# Minibinder variants against a Porphyromonas Panacea domain protein

The starting design was a helical minibinder of 89 residues, set against a Panacea domain-containing protein from Porphyromonas.

Target: MKTNLSLAQQSLLEKVLYILQKTEGLDYYRIFKILYFAERTYLAKYCRKMVEDDFCALPLGPVPTALYNAIKDRMGVFPLSKALWESIQSAGEDAQEVLLPLRSPNMDYIARHEVETLDEAITTYSTKSFNDLKELSHGDAWRGTSYCQVISSEEIAREGGLDQEELPYLQEQLEWQAIEKALY

Starting binder: MSDDESDPERVEAAFDEQFPGFDEEAFDAFKAFFARKYGAKPAAGLDLNENGAVTMSQMAFLLALAEKRPEILDEFFAAHPEFSGRYKR

Predicted complex (target, then binder):
């Protein structure tokens, strides 16, 4: 079926489905933290974003905003939320809600090192308590960002251990990714 | 074509046209070239999927290079004439 998603939106959706397949279902708070920690590791190791979303500094930690808005749009009005809710289903209510995958991820959108990074994050964080994840996600990048503002990828990378001398490489790669997004 | 410019189907079609037969061998050679030019860490982010195929993100990257920095690709293919048929300028 033809989708009306950008490359970035499709990539984000497939990575969410990857997490859900590996966990056999997960709440969206843990999905958000797994994505954040994977992104942090990937930025520091590979000088590129792997999560095609902005993380905003919300009270319970970093939140990928396009994904959050798509999850909240249960009627699927917008392209990403429509594709998301055609690909997952909700089980349980309120604090007990779990998202279940309705299909396998399309691996054309997920690189080998992205898989490795997601697997490590899933293993480390998928079973941690809410309070543990909340505490762990309030790192330097979050603390250095104004309320509800986008956390810079540079600060996320620094939190993940990027060396100062590598910052110019990261900045160049972020510019290339912005060009890719504008073109494709 | 009436679809969004970032349509994944359009990306794959453009990649196949501009980089015919650009397989794992060519990609790995490009990665090594990129590492020599820009460093190991930036090059490490260039990666294939689990099946050894170029991901959609890497297709978009190579297409962006062809449009915005074609001299990088020109240098690579000049150094790798064995891959000359895998690039249509």
């Amino acid at each position: 079926m033809k989708t009306n998603l950008s490359l970035a939106q499709q990539s984000l959706l497939e990575k969410v489905l990857y997490i859900l397949q590996k966990t056999e279902g997960l709440d969206y708070y843990r999905i958000f933290k797994i994505l954040y920690f994977a992104e942090r590791t990937y930025l520091a190791k590979y000088c590129r974003k792997m999560v095609e979303d902005d993380f905003c500094a919300l009270p319970l930690g970093p939140v990928p905003t396009a994904l959050y808005n798509a999850i909240k749009d249960r009627m699927g009005v917008f392209p990403l939320s429509k594709a998301l809710w055609e690909s997952i289903q909700s089980a349980g209510e309120d604090a007990q809600e779990v998202l279940l995958p309705l299909r396998s991820p399309n691996m054309d959108y997920i690189a080998r090192h992205e898989v490795e990074t997601l697997d490590e994050a899933i293993t480390t964080y998928s079973t941690k308590s809410f309070n543990d994840l909340k505490e762990l996600s309030h790192g330097d990048a979050w603390r250095g960002t104004s309320y509800c503002q986008v956390i810079s990828s540079e600060e996320i990378a620094r939190e993940g251990g990027l060396d100062q001398e590598e910052l110019p490489y990261l900045q160049e790669q972020l510019e290339w990714q912005a060009i890719e997004k504008a073109l494709y | 074509m009436s679809d969004d410019e970032s349509d994944p189907e359009r990306v794959e079609a453009a990649f196949d046209e501009q980089f015919p037969g650009f397989d794992e061998e060519a990609f790995d050679a490009f990665k090594a070239f990129f590492a020599r030019k820009y460093g190991a860490k930036p090059a490490a982010g260039l990666d294939l999927n689990e099946n050894g195929a170029v991901t959609m993100s890497q297709m978009a990257f190579l297409l962006a290079l062809a449009e915005k920095r074609p001299e990088i690709l020109d240098e690579f293919f000049a150094a790798h004439p064995e891959f000359s048929g895998r690039y249509k300028r």

All structures and effects on binding described here came from prediction, not laboratory measurement.

The binder's fourth helix lay along the target's C-terminal stretch, with F61, L65 and neighboring R69 gathered around target W176. Binder D47, L48 and N49 formed a loop hydrogen-bonded to target M107, R112 and H113, while binder M56 rested against target L7, D108 and Y109. From the third helix, binder K41 made a salt bridge with target E166.

Each round edited the best binder so far, called the parent.

## Round 1

The edits were D7->V/V11->F/E50->D/M56->F. Binder D7 had grazed target L5 and Y184, V11 had touched target Y184, E50 target V115, and M56 target L7, D108 and Y109. The prediction placed the variant below the parent. It had no reliable pose, though two bulky rings may have crowded sites suited to valine and methionine.

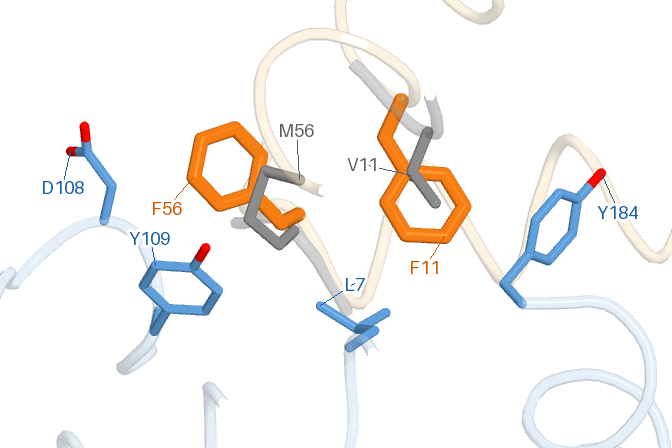
M56->F and V11->F are shown with target L7, D108, Y109 and Y184, old side chains in gray, new ones in orange and target residues in blue. The close-ups each come from a single predicted structure, whose polar contacts are dashed; some don't hold up in repeat predictions, and the text doesn't count them.

## Round 2

In E5->R/L63->V, loop residue E5 had brushed target A182 to Y184, and L63 had leaned on target Y184. Carrying these edits, the binder was predicted to bind better, and it became the parent. V63 kept its partner, R5 only skimmed target N4, and binder D7 gained a salt bridge with target K2. Removing an acid near the target's terminal carboxylate may have helped, although neither edit was tested alone.

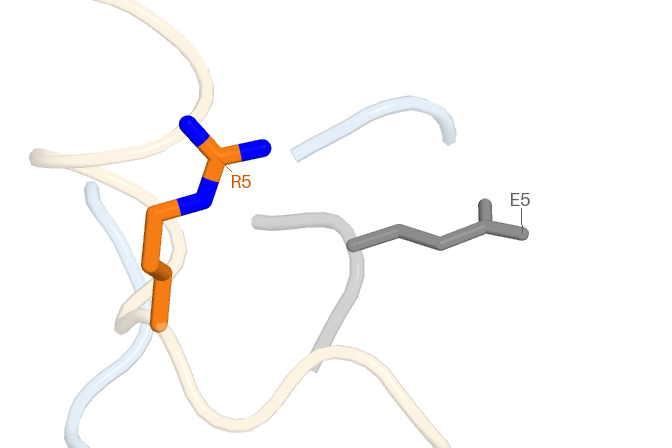
E5->R is shown with the old binder laid onto the new pose and no target residue close enough to draw.

## Round 3

Next came Y38->N/T55->H. Y38, in the second helix, had lightly touched target Y169 and E172, and loop residue T55 had sat against target A111. The computed outcome was a large decline, with no dependable pose. Histidine may have been too bulky for that loop, or the helix may have needed its aromatic ring.

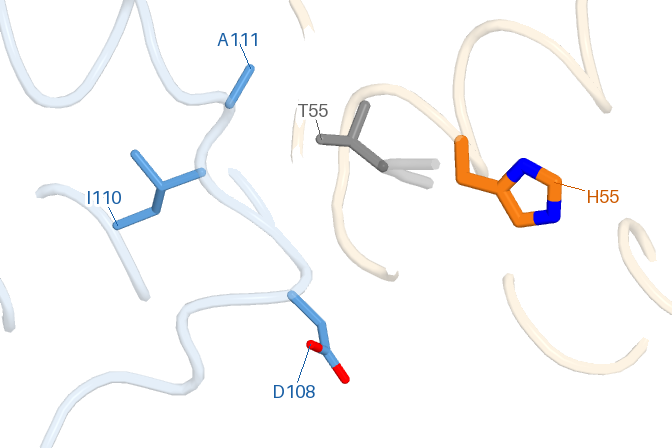
T55->H is shown beside target D108, I110 and A111.

## Round 4

D7->E/D47->V/R69->A altered three loop residues. D7 had paired with target K2, D47 had hydrogen-bonded to the backbone of target R112 and H113, and R69 had lain against target W176. Modelling put the variant far below the parent and could not place it confidently. Valine's side chain cannot accept hydrogen bonds, making the loss of D47 a plausible cause.

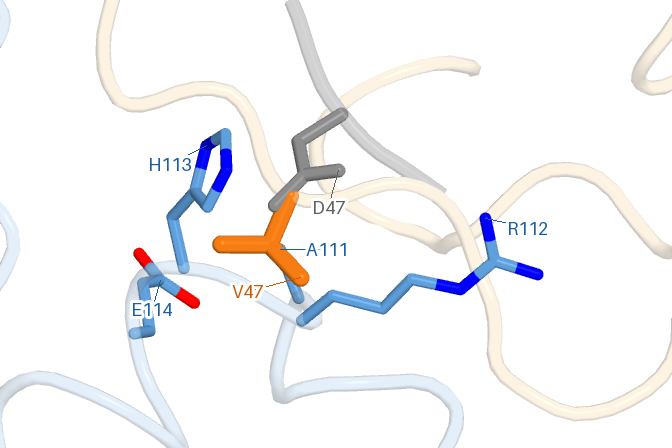
D47->V is shown with target A111, R112, H113 and E114.

## Round 5

The edits were R5->H/Y38->H/T55->I/F61->A. Binder R5 and Y38 had made only glancing contacts, whereas T55 had met target A111 and F61 target W176. This binder was expected to bind far worse, and its position was uncertain. Stripping away the ring that had covered the target's tryptophan probably contributed.

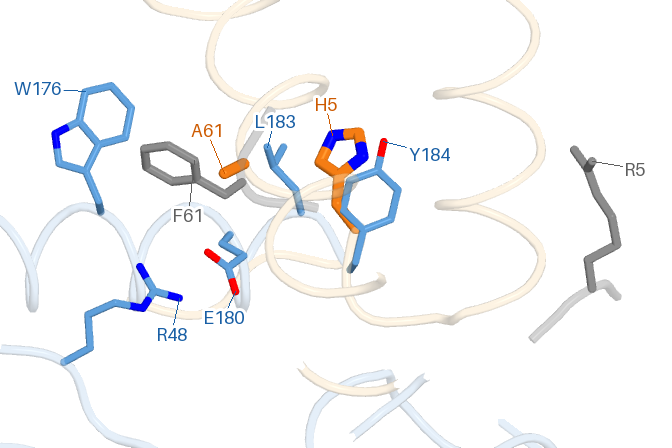
F61->A and R5->H are shown with target R48, W176, E180, L183 and Y184.

## Round 6

The binder received D7->R/K41->D/A44->F/A60->N. D7 and K41 had formed salt bridges with target K2 and E166, respectively, while binder A44 had touched target Y46 and A60 target E180. Predicted binding fell steeply, leaving no trustworthy pose. Both charge reversals would set like charges together in the parent's arrangement, a likely penalty.

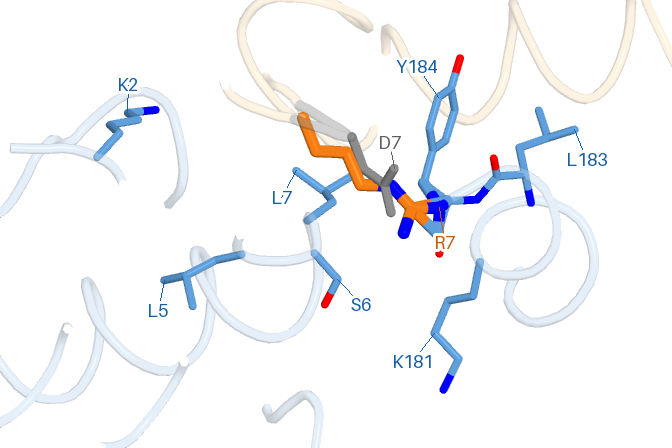
D7->R is shown among target residues including K2, S6 and Y184.

## Round 7

R5->F/D7->R/V11->F changed the binder's N-terminal region. R5 had skimmed target N4, D7 had paired with target K2, and V11 had rested on target Y184. The calculation ranked this far below the parent, without a reliable pose. D7->R and V11->F had each appeared in a poorer variant already, suggesting repulsion or crowding without establishing either.

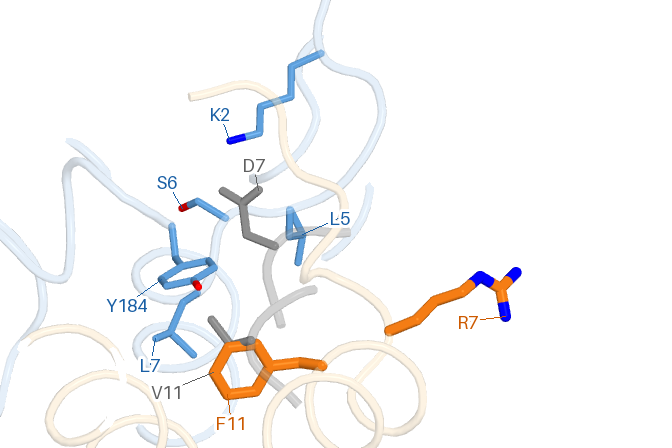
D7->R and V11->F are shown with target K2, L5, S6, L7 and Y184.

## Round 8

In S6->T/P8->N/K68->M, binder S6 had touched target N4, P8 had nestled against target S6, L7 and Y109, and K68 had reached target I179. With these edits the binder was modelled as binding far worse, and no clear pose emerged. Losing proline may have loosened both the start of the first helix and its nonpolar contact.

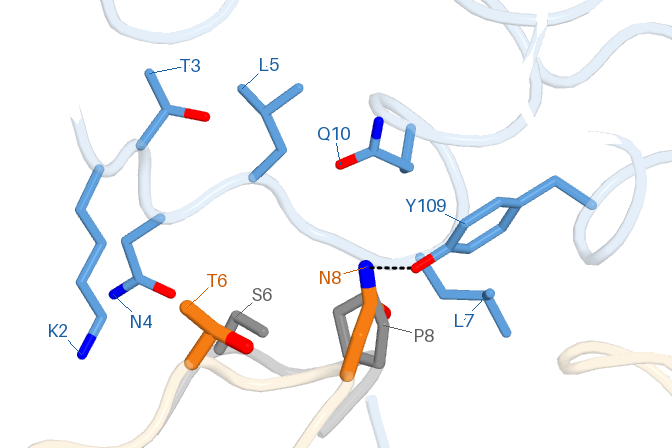
P8->N and S6->T are shown with target residues including N4, L7 and Y109.

## Round 9

The edits were E12->R/Y38->F/V63->L, the third restoring the starting leucine. E12, in the first helix, had lacked a steady partner, Y38 had grazed target Y169 and E172, and V63 had touched target Y184. The predicted outcome was a large improvement, and all three edits were carried forward.

R12 formed a salt bridge with target D108, F38 settled against target Y169 and E172, and L63 stayed on target Y184, to which binder R5 now hydrogen-bonded. Complementary charge and a closer fit for the less polar ring could both have contributed.

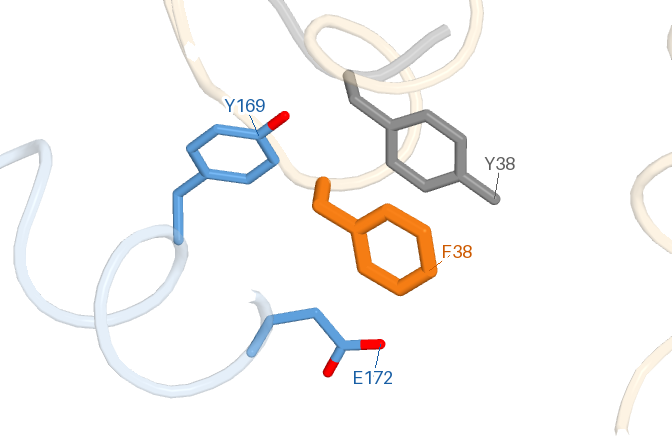
Y38->F is shown beside target Y169 and E172.

## Round 10

Next came R5->F/D7->W/L48->R/K68->W. R5 had hydrogen-bonded to target Y184, D7 no longer had a steady partner, L48 had shared a backbone hydrogen bond with target R112, and K68 had touched target W176 and L183. The prediction put the variant far below the parent, with its placement unresolved. Phenylalanine could not supply R5's hydrogen bond, and the tryptophans may have been hard to accommodate.

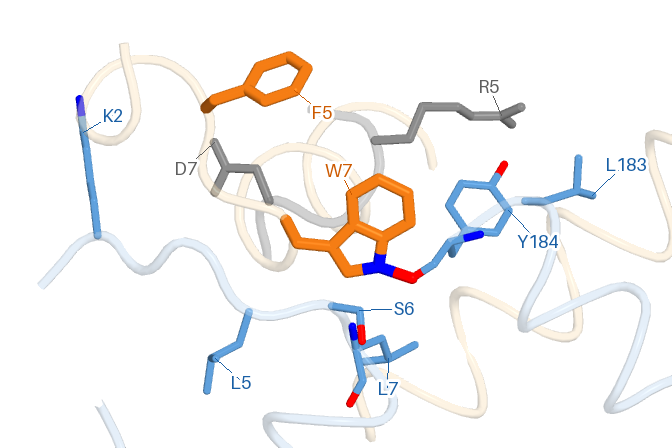
D7->W and R5->F are shown with target residues including K2, L183 and Y184.

## Round 11

F34->L/F38->R/A40->L replaced three binder residues that had surrounded target Y169. Carrying them, the binder was predicted to bind far worse. L40 still touched that tyrosine and binder K41 gained contact with it, but L34 and R38 found no steady partners. The second helix had apparently lost useful aromatic packing.

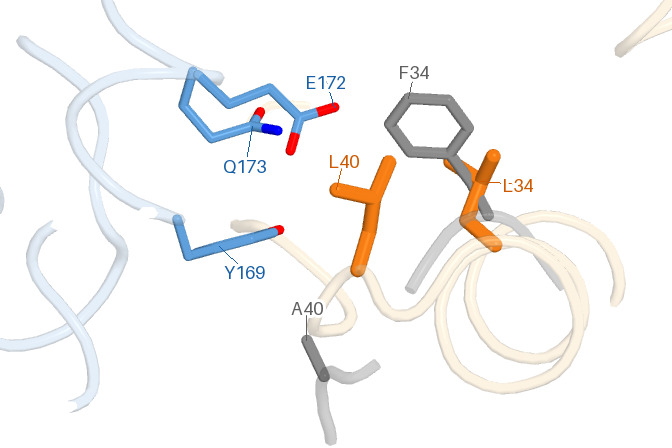
A40->L and F34->L are shown with target Y169, E172 and Q173.

## Round 12

The binder received S6->Y/D47->T/E50->Y/E67->S. Binder S6 had hydrogen-bonded to target Y184 and D47 to target H113, while E50 had touched target V115 and E67 had grazed target L183. Computed binding declined sharply.

Y6 hydrogen-bonded to target Y109, Y50 met target M107, and S67 made no steady contact. T47 stayed in place without aspartate's hydrogen bonds, and binder R5 let go of target Y184. Those losses probably outweighed the added packing.

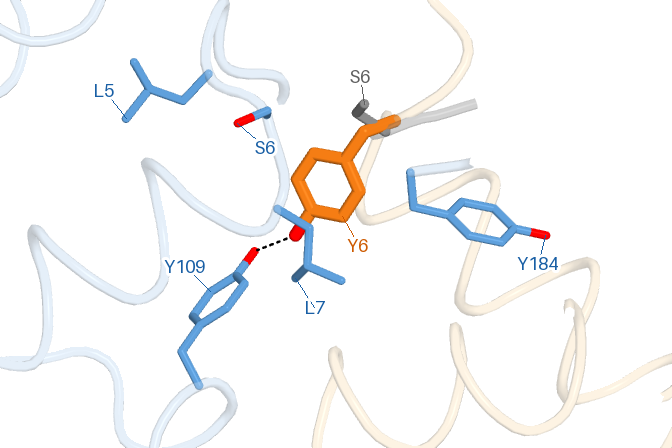
S6->Y is shown with target L5, S6, L7, Y109 and Y184.

## Round 13

In R5->E/R12->E/D47->H, each old residue had made a polar link: R5 to target Y184, R12 to target D108 and D47 to target H113. Modelling placed the variant far below the parent and gave no dependable pose. Glutamate would presumably repel target D108, and histidine may have fitted poorly in the aspartate's site.

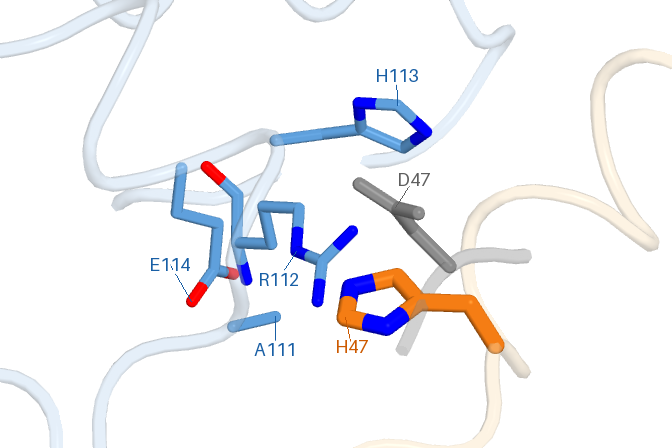
D47->H is shown with target A111, R112, H113 and E114.

## Round 14

The edits were K41->R/E50->Q. In this parent K41 had formed a salt bridge with target D163, and E50 had rested on target V115. The edited binder was expected to bind about as well as the parent, which was retained. R41 paired with target E166 and Q50 touched target M107, suggesting that either basic side chain could serve this acidic patch.

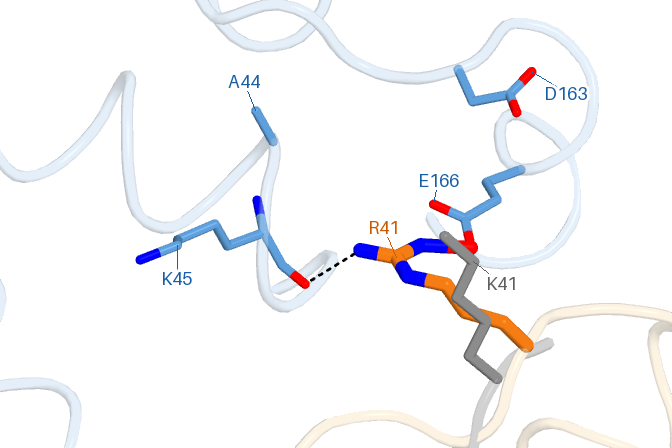
K41->R is shown with target A44, K45, D163 and E166.

## Round 15

A40->I/L65->P changed two helical positions, where A40 had touched target Y169 and L65 target W176. The result was a large predicted decline, with no reliable pose. Proline lacks the amide hydrogen needed within a helix, so it may have distorted the fourth helix where it met the tryptophan.

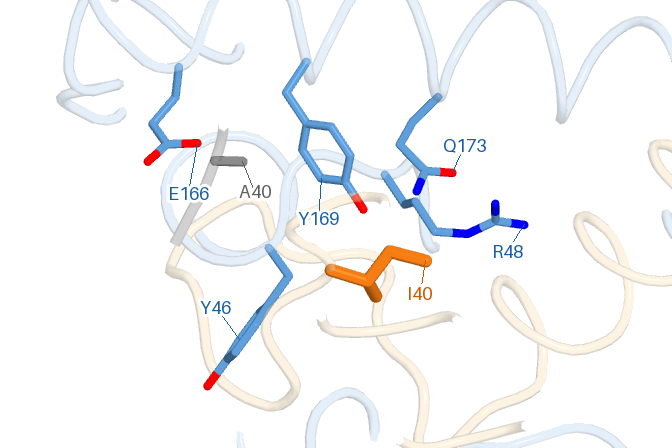
A40->I is shown with target Y46, R48, E166, Y169 and Q173.

## Round 16

The edits were F34->Y/A40->P/P42->A/E50->P. F34 and A40 had touched target Y169, P42 had lacked a steady partner, and E50 had lain on target V115. The calculation placed this variant far above the parent, and it became the new parent.

A42 and binder K41 now met target Y169, while P40 had no steady contact and Y34 only brushed target Q173 and W176. P50 rested against target M107. Moving proline earlier in the third helix may have reseated that segment, and P50 may have stiffened the hydrogen-bonding loop, but their effects could not be separated.

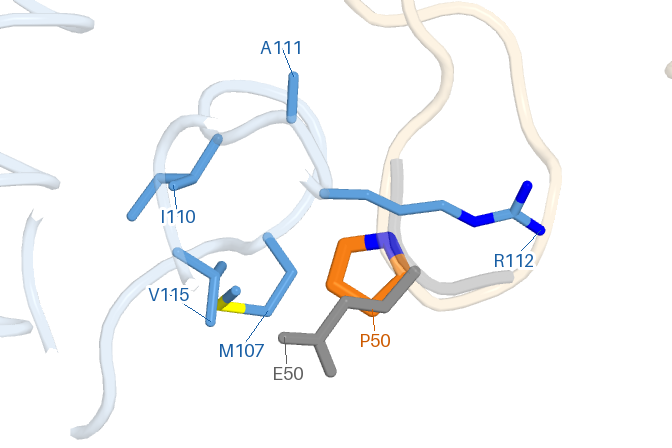
E50->P is shown with target M107, I110, A111, R112 and V115.

## Round 17

In P8->T/R12->N/M56->Y/R69->F, P8 had touched target S6, R12 had paired with target D108, M56 had met target L7, D108 and Y109, and R69 target W176. With these edits the binder was predicted to bind far worse. Y56 and F69 kept the same partners and T8 hydrogen-bonded to target Y109, but N12 lost the salt bridge. That loss seemed the likeliest cause, though binder N49 also gave up its bond to target M107.

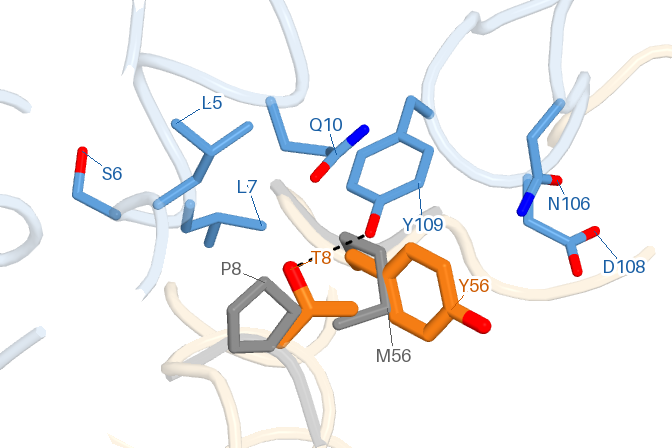
M56->Y and P8->T are shown with target residues including S6, L7, D108 and Y109.

## Round 18

F61->E/L65->Q altered the fourth helix, where both residues had covered target W176 and F61 had also touched target E180. The computed outcome was a decline. E61 gained a salt bridge with target R48 but left the tryptophan and sat near the like-charged target E180, while Q65 stayed on target W176. The new ion pair apparently did not repay the repulsion and lost nonpolar cover.

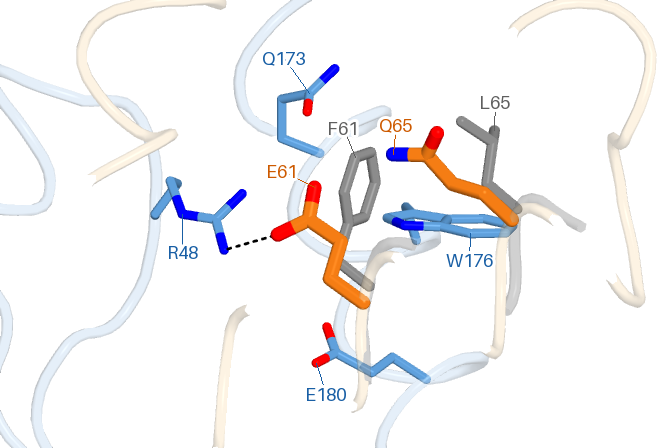
F61->E and L65->Q are shown with target R48, Q173, W176 and E180.

## What the target wants from a binder

The best design came from round 16, with a confidently modelled interface and predicted binding far better than the start's. It differed from the start by E5->R/E12->R/F34->Y/Y38->F/A40->P/P42->A/E50->P.

Final binder: MSDDRSDPERVRAAFDEQFPGFDEEAFDAFKAFYARKFGPKAAAGLDLNPNGAVTMSQMAFLLALAEKRPEILDEFFAAHPEFSGRYKR

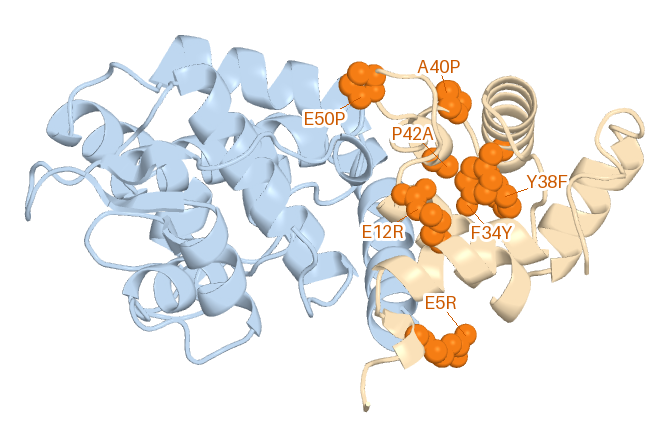
The whole final complex is shown with the target in pale blue, the binder in pale orange and side chains that differ from the start as orange spheres.

Because edits always came in groups, preferences at single positions remain inferences. The predictions favored nonpolar cover for the target's aromatic residues: binder F61 and L65 on target W176, F38 near target Y169, and V11 and L63 on target Y184. They also favored binder arginines at 12, opposite target D108, and at 5, near the target's C-terminus, with lysine or arginine at 41 facing target D163 and E166. Along target M107 to H113, they preferred a hydrogen-bonding aspartate at binder position 47 and a flexible methionine at 56. Prolines at binder positions 40 and 50 belonged to the best combination.

The predictions disfavored variants that replaced binder D47, put acids at 12 or 41, added aromatic bulk at 11 or 56, shrank F61, made 61 and 65 polar, or placed proline within the fourth helix.